# Side-chain swaps in an antibody Fv against a ferric uptake regulator family protein

The target is a ferric uptake regulator family protein from Sphingobacterium, possibly a single domain of it.

Target sequence: MRYNKTQQAILSVLEARAQPIYADDIFMQLNTVTKCHSYAAIYRNIQVLCEEGIIIAEKSTTARRKTLQIVHQK

Starting Fv, numbered sequentially along each chain: VH: EVQLVESGAEVKKPGASVKVSCKASGYQFGFGAMHWVRQAPGQRLEWMGWIQIYDGTTKYSQKFQDRVTITRDTSASTAYMELSSLRSEDTAIYYCARDEGDYDFTTMVVESLVADYWGQGTLVTVSS VL: QSALTQPASVSGSPGQSITISCTGTSSDIGGGYDVSWFQQHPGKAPKLMLYDNSKRPSGVSSRFSGSKSGNTASLTISGLQAEDEADYYCSSDASSSKLVFGGGTKLTVL

Here is the predicted structure of the unmutated complex.
Amino acid sequence: MRYNKTQQAILSVLEARAQPIYADDIFMQLNTVTKCHSYAAIYRNIQVLCEEGIIIAEKSTTARRKTLQIVHQK
Amino acid sequence: EVQLVESGAEVKKPGASVKVSCKASGYQFGFGAMHWVRQAPGQRLEWMGWIQIYDGTTKYSQKFQDRVTITRDTSASTAYMELSSLRSEDTAIYYCARDEGDYDFTTMVVESLVADYWGQGTLVTVSS
Amino acid sequence: QSALTQPASVSGSPGQSITISCTGTSSDIGGGYDVSWFQQHPGKAPKLMLYDNSKRPSGVSSRFSGSKSGNTASLTISGLQAEDEADYYCSSDASSSKLVFGGGTKLTVL
Repeated sequence: MRYNKTQQAILSVLEARAQPIYADDIFMQLNTVTKCHSYAAIYRNIQVLCEEGIIIAEKSTTARRKTLQIVHQK
Repeated sequence: EVQLVESGAEVKKPGASVKVSCKASGYQFGFGAMHWVRQAPGQRLEWMGWIQIYDGTTKYSQKFQDRVTITRDTSASTAYMELSSLRSEDTAIYYCARDEGDYDFTTMVVESLVADYWGQGTLVTVSS
Repeated sequence: QSALTQPASVSGSPGQSITISCTGTSSDIGGGYDVSWFQQHPGKAPKLMLYDNSKRPSGVSSRFSGSKSGNTASLTISGLQAEDEADYYCSSDASSSKLVFGGGTKLTVL
């Protein structure tokens, strides 16, 4: 499957993190150097990656927001 | 620290409109939602509607849907509530209240609604 | 839509426990949707005391507890103190992605 540039950026952030993170953490990291990613674009691409099973959103034990991480096959 | 700062008190005549602003700080505004709730003097809390910030989708109480418009400006971290065709019974304190945005990323819908941080309230007085 | 039903007032003495009920329908509390509770002192904005039926935000006393069964949620305040005198509101999600508030309960500490 080919990922668009925003999806590649999201996956790179998630791959670099040792633990699951929130969508706003992804937004902040991607916009630190260049403010070129809208909230809607991030949310839409997270949705696509979740629907395709590439990443998973799970309920956090410490906050109401869901955490995101890459799905690692067995 | 999460803060919601609302615009100042307003005095309006019947038939006019009012637009209350709510500036958010201390969190990432775009992944949350914002509720608007009013309280007339001595009355109960009354939910008016909410906005999903990332895409601007709104839901309104049936009572207000003909007269209320809720919007946001993500670049200003600000939500707005506009109430038109004002009547004397619209005299109330209008609150904005944050929802952290517990989204189901597969359905694009907030799963649970919790108004966790509230603005200080904006008094709108409607009198002739 | 419809409001959640709360008693108009409750009272208790310092040190007592009191319970405030919040009754809804199948479209909100009875449909498995989560309940929040708010405390409001005169002239102040509401403060979230409980969410997800029974969870306390940071800084809320453990004297505040909550439960839900069927169509009814309950807020219990143990060890009642003078500063607990306030209005209390419940809220619930509704099936159409809307929020519903209760009519409010005035707690008097005698």

All structures here are predicted, and every statement about binding rests on scoring their interfaces rather than on measurement.

## Trial 1

Swapping VH Gly101Asn, Phe105Leu and Val114Ile together gives a predicted loss against the starting design, the first reference. VH Phe105 had rested on target Tyr43, Ile46 and Leu68, while VH Val114 lay against target Arg64 and VH Gly101 grazed it. Leucine may fill the hydrophobic patch less well, but the variant cannot be reliably placed and no swap is isolated.

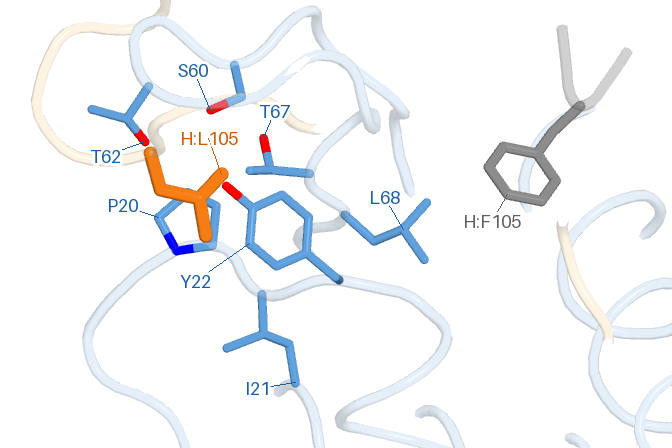
VH Phe105Leu, overlaid on the earlier pose near target Tyr22, Thr67 and Leu68, with the old side chain gray, the new one orange and target residues blue. Only one of the repeated predictions is pictured each time, with dashes for its possible hydrogen bonds; the discussion ignores those that don't recur across predictions.

## Trial 2

VH Phe105Tyr leaves computed binding about level. The ring keeps its contacts and adds target Ala57, while VH Glu100 gains a hydrogen bond to the backbone of target Arg64. The hydroxyl seems tolerated, but the reference stays.

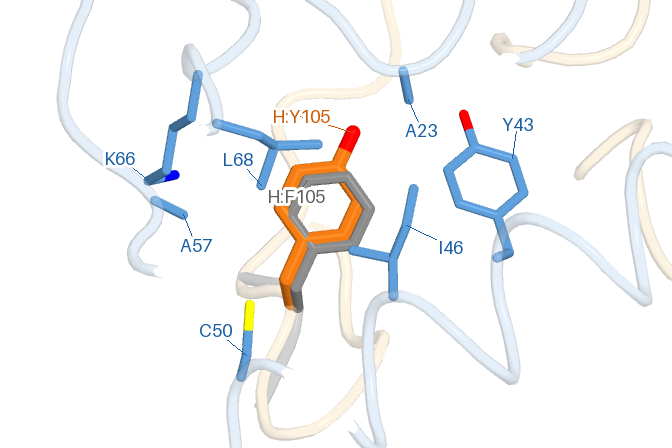
VH Phe105Tyr among target Tyr43, Ile46, Ala57 and Leu68.

## Trial 3

VH Ser112Asn is superior by the score and becomes the reference. Both serine and asparagine make a backbone hydrogen bond to target Arg64 from this CDR-H3 position, so the contacts do not explain the gain.

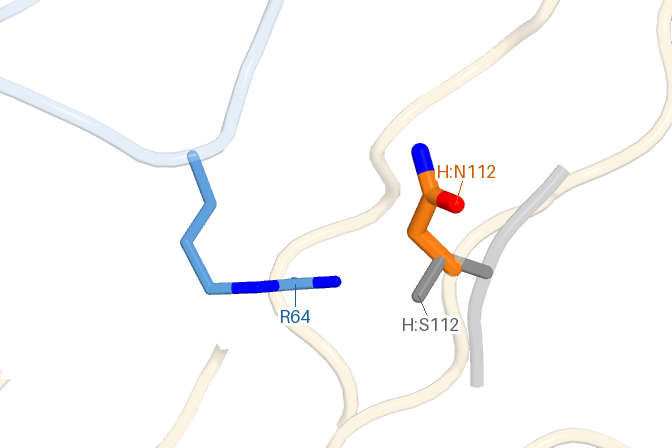
VH Ser112Asn beside target Arg64.

## Trial 4

With VH Phe31Ser, VH Phe105Gly and VL Tyr51Phe, computed binding goes down sharply. In the reference, VH Phe31 in CDR-H1 covers target Ala23, Asp24, Phe27, Tyr39 and Tyr43, and the framework residue VL Tyr51 leans on target Arg64. No dependable pose emerges. Stripping the VH rings probably costs much buried surface, though the VL swap may contribute.

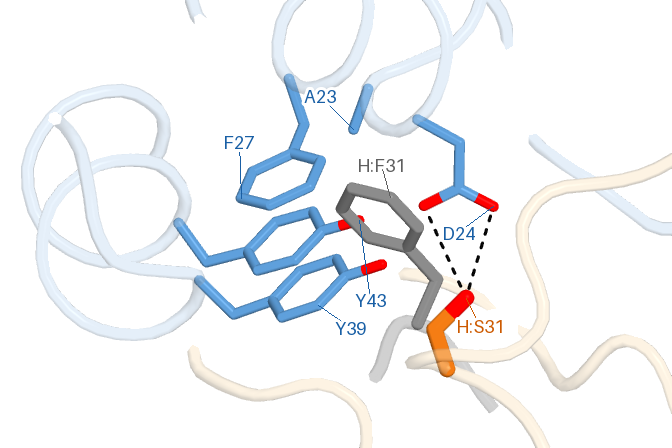
VH Phe31Ser with target Ala23, Asp24, Phe27, Tyr39 and Tyr43.

## Trial 5

VH Asp104Glu produces a large predicted loss. The aspartate only brushes target Lys66, and the variant's placement is uncertain. Since the charge is unchanged, the extra length may disturb CDR-H3.

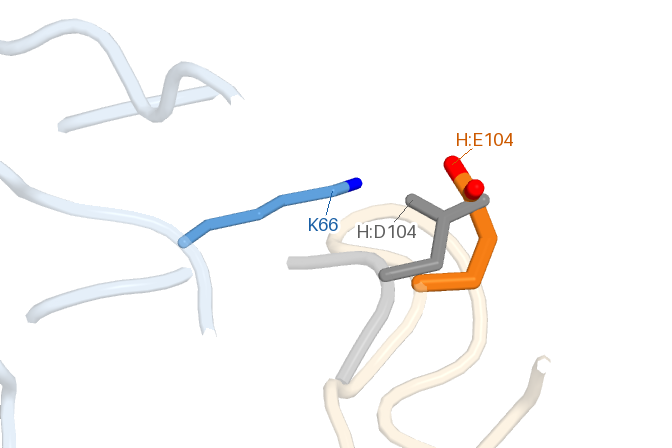
VH Asp104Glu near target Lys66.

## Trial 6

VH Phe31Arg is inferior by the score. A flexible cation replaces the ring that lay on target Phe27, Tyr39 and Tyr43, and the model settles on no trustworthy pose. In this background, arginine apparently cannot make up for the aromatic packing.

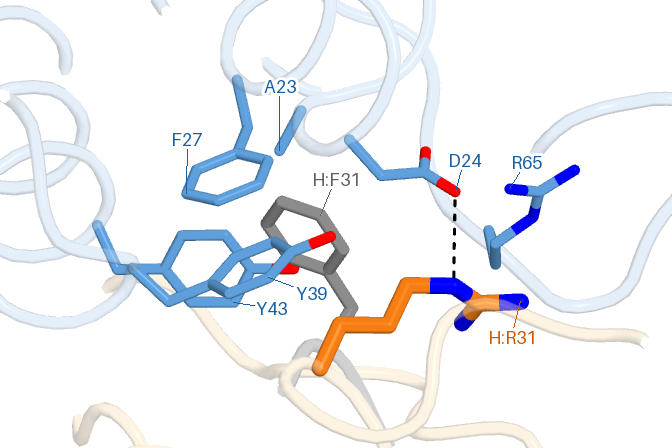
VH Phe31Arg with target Asp24, Phe27, Tyr39, Tyr43 and Arg65.

## Trial 7

Computed binding goes down with VH Asp102Gln. The aspartate had lain against target Arg64 and formed a salt bridge with target Lys66. Neutral glutamine cannot supply that charge pairing, a plausible cause, although the new pose is too uncertain to confirm it.

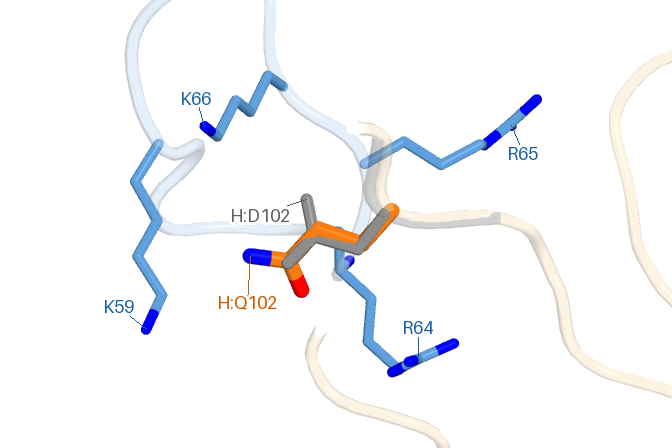
VH Asp102Gln near target Lys59, Arg64, Arg65 and Lys66.

## Trial 8

The combination of VH Asp99Trp, VH Thr106Arg and VL Asp52Gln is far inferior by the score. VH Asp99 had formed a salt bridge with target Arg64, which VL Asp52 skimmed, and VH Thr106 had a backbone hydrogen bond to target Gln47. The variant docks unreliably. Removing acids and adding a base probably suits this cationic surface poorly, but the effects cannot be separated.

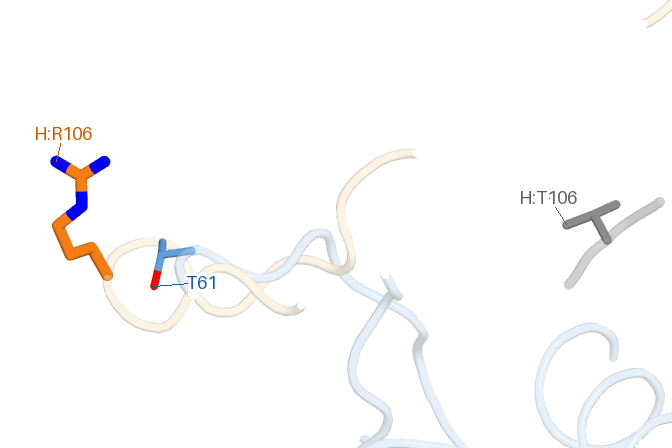
VH Thr106Arg, overlaid on the earlier pose near target Thr61.

## Trial 9

VH Phe29Arg brings a predicted loss. Phenylalanine scarcely reached target Tyr39, whereas arginine forms a salt bridge with target Asp24 and approaches the like charge of target Arg65. VH Gln28 loses its packing on target Asp24 and its hydrogen bond to target Tyr39, and VH Phe31 leaves target Ala23. These costs seem to outweigh both the bridge and added contacts at VH Asp102 and Phe105.

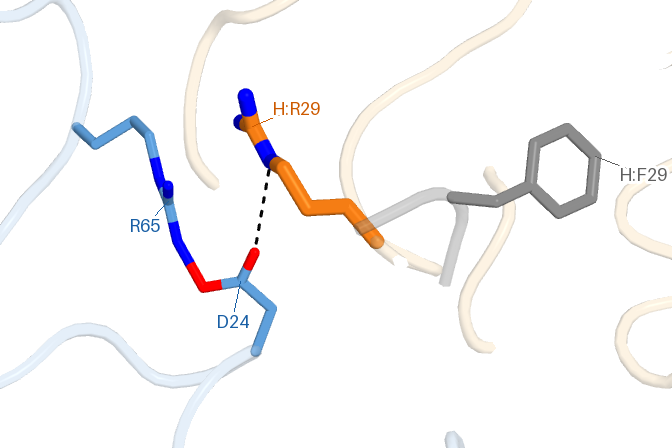
VH Phe29Arg near target Asp24 and Arg65, with the old binder overlaid on the new pose.

## Trial 10

Computed binding falls steeply when VH Gln28Met, Glu100Trp and Phe105Ser are combined. They remove a hydrogen-bond partner for target Tyr39, a salt bridge to target Arg65 and the ring on the Ile46 patch, respectively. Any of these could matter, and no credible pose is available to distinguish them.

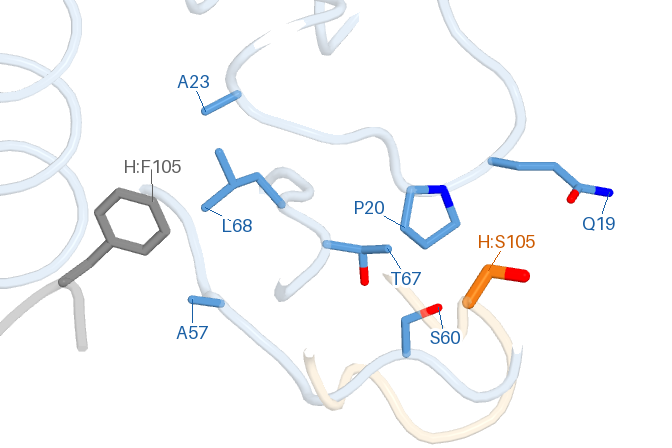
VH Phe105Ser, overlaid on the earlier pose near target Ala23, Ala57 and Leu68.

## Trial 11

Together, VH Phe29Arg, Phe31Arg and Phe105Tyr give a predicted gain, and all three enter the reference. VH Arg31 trades aromatic packing for a salt bridge with target Asp24 and contact with target Arg65, despite their like charges. VH Arg29 only grazes target Tyr39, and VH Gln28 loses its contacts. VH Tyr105 lies on target Tyr43, Ile46, Ala57 and Lys66, while VH Asp116 gains a salt bridge to target Arg64. None of these swaps helped alone, which suggests that they depend on one another.

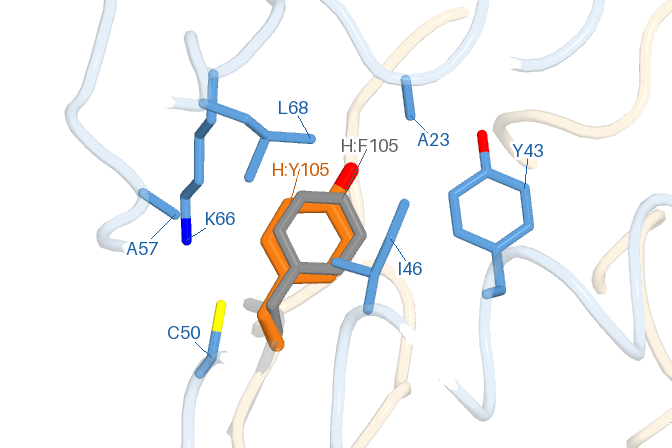
VH Phe105Tyr with target Tyr43, Ile46, Ala57 and Lys66.

## Trial 12

A large predicted loss follows VH Asp55Glu, Asp99Asn and Thr107Asp. VH Asp55 and Thr107 had only marginal contact with target Arg44 and Gln47, respectively, whereas VH Asp99 paired with target Arg64. Losing that salt bridge is the natural suspect, as in trial 8, but the swap is again not isolated and the pose is unresolved.

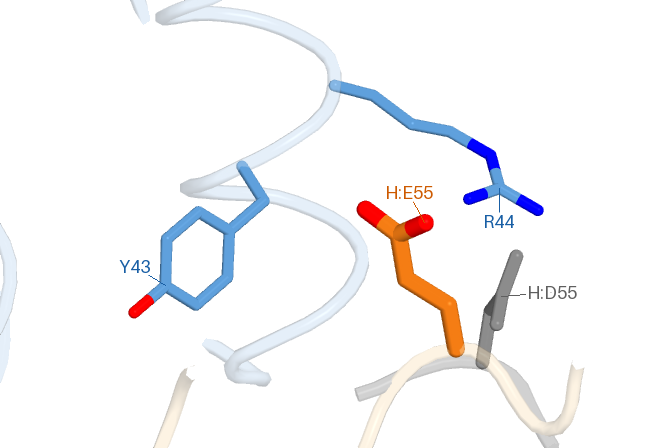
VH Asp55Glu, overlaid on the earlier pose near target Tyr43 and Arg44.

## Trial 13

The reversion VH Tyr105Phe is far inferior by the score. The ring keeps target Ile46, Ala57 and Lys66 but loses Tyr43, while VH Tyr54 picks up target Tyr39. The hydroxyl, which made little difference in trial 2, thus matters in this background, perhaps by positioning the ring once CDR-H1 has lost its phenylalanines.

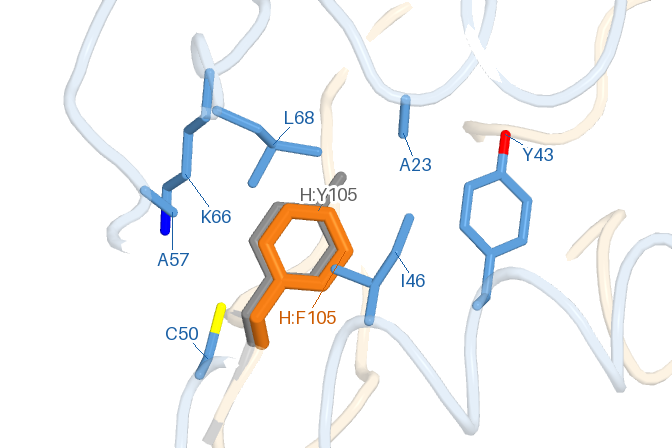
VH Tyr105Phe among target Tyr43, Ile46, Ala57 and Lys66.

## Trial 14

Computed binding goes up markedly with VH Tyr103Ile, which joins the reference. Isoleucine keeps the packing on target Tyr43 but gives up a backbone hydrogen bond to target Lys66, and VH Thr106 loses its own to target Gln47. In exchange, VH Asp102 hydrogen-bonds to target Tyr43, and VH Arg31 settles against target Asp24 and Tyr39. The smaller, branched side chain may let both loops seat more closely.

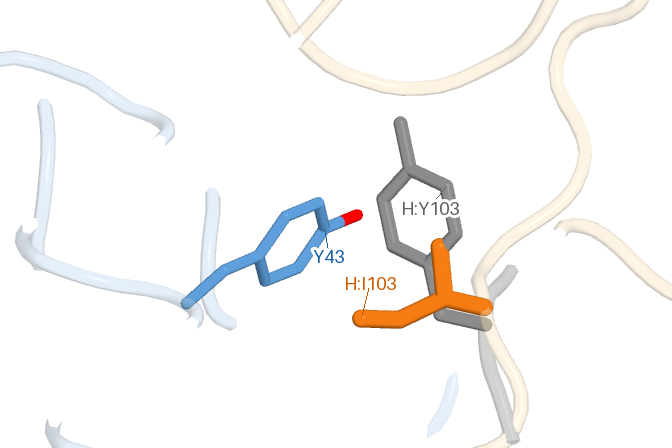
VH Tyr103Ile against target Tyr43.

## Trial 15

VH Asp104Glu, applied to the new reference, is inferior by the score. Glutamate forms a salt bridge with target Lys66, which aspartate hardly reached, so the contacts do not account for the loss. As in trial 5, the shorter acid may better suit the loop's shape.

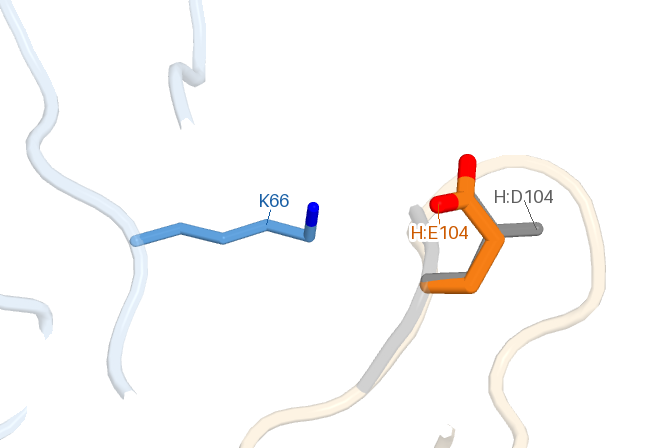
VH Asp104Glu beside target Lys66.

## Trial 16

Combining VH Thr57Lys, Asp104Glu and Val110Ile yields a predicted loss. VH positions 57 and 110 make no stable target contact before or after, and VH Glu104 merely brushes target Lys66. The backbone hydrogen bonds lost in trial 14 return, while the VH Arg31 packing on target Tyr39 and the VH Asp102 bond to target Tyr43 disappear. Glutamate could explain the decline, given its losses alone, but the other swaps may contribute.

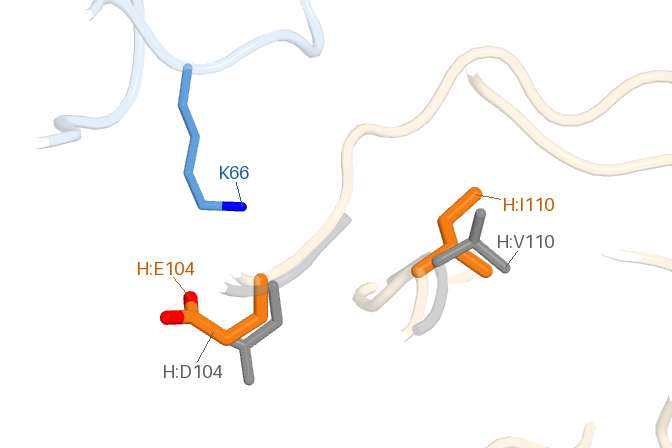
VH Asp104Glu and Val110Ile, with target Lys66.

## The final design and what the target favors

The best design is that of trial 14, carrying VH Phe29Arg, Phe31Arg, Tyr103Ile, Phe105Tyr and Ser112Asn. It is far superior to the start by the score, and its interface is predicted with confidence.

Final sequence: VH: EVQLVESGAEVKKPGASVKVSCKASGYQRGRGAMHWVRQAPGQRLEWMGWIQIYDGTTKYSQKFQDRVTITRDTSASTAYMELSSLRSEDTAIYYCARDEGDIDYTTMVVENLVADYWGQGTLVTVSS VL: QSALTQPASVSGSPGQSITISCTGTSSDIGGGYDVSWFQQHPGKAPKLMLYDNSKRPSGVSSRFSGSKSGNTASLTISGLQAEDEADYYCSSDASSSKLVFGGGTKLTVL

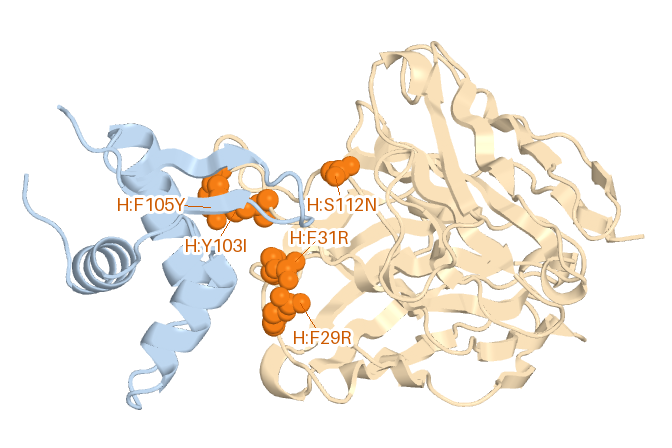
The final complex, with the target pale blue, the binder pale orange and side chains that differ from the start as orange spheres.

The predictions favor hydrophobic cover for the helical face around target Tyr43 and Ile46. Tyrosine at VH 105 spans these residues and reaches target Ala57 and Leu68, while the compact VH Ile103, together with VH Tyr54 and Met108, also contacts target Tyr43.

The target's basic residues call for acids: VH Asp99 and Asp116 for Arg64, VH Glu111 for Lys66, and VL Asp34 for Lys59. VH Asp102 hydrogen-bonds to target Tyr43 and the Lys66 backbone. Target Arg64 is further held by VH Val114, VL Tyr51 and the backbone of VH 112, where asparagine is preferred to serine. Near target Asp24, arginines at VH 29 and 31 are favored only as a set with VH Tyr105.

The predictions argue against neutralizing VH Asp102, lengthening VH Asp104 to glutamate, or restoring phenylalanine at VH 105 once the arginines are present. Replacing VH Asp99 or removing the ring at VH 105 also appears unfavorable, though both are tested only alongside other swaps. A new salt bridge is not by itself enough to raise computed binding.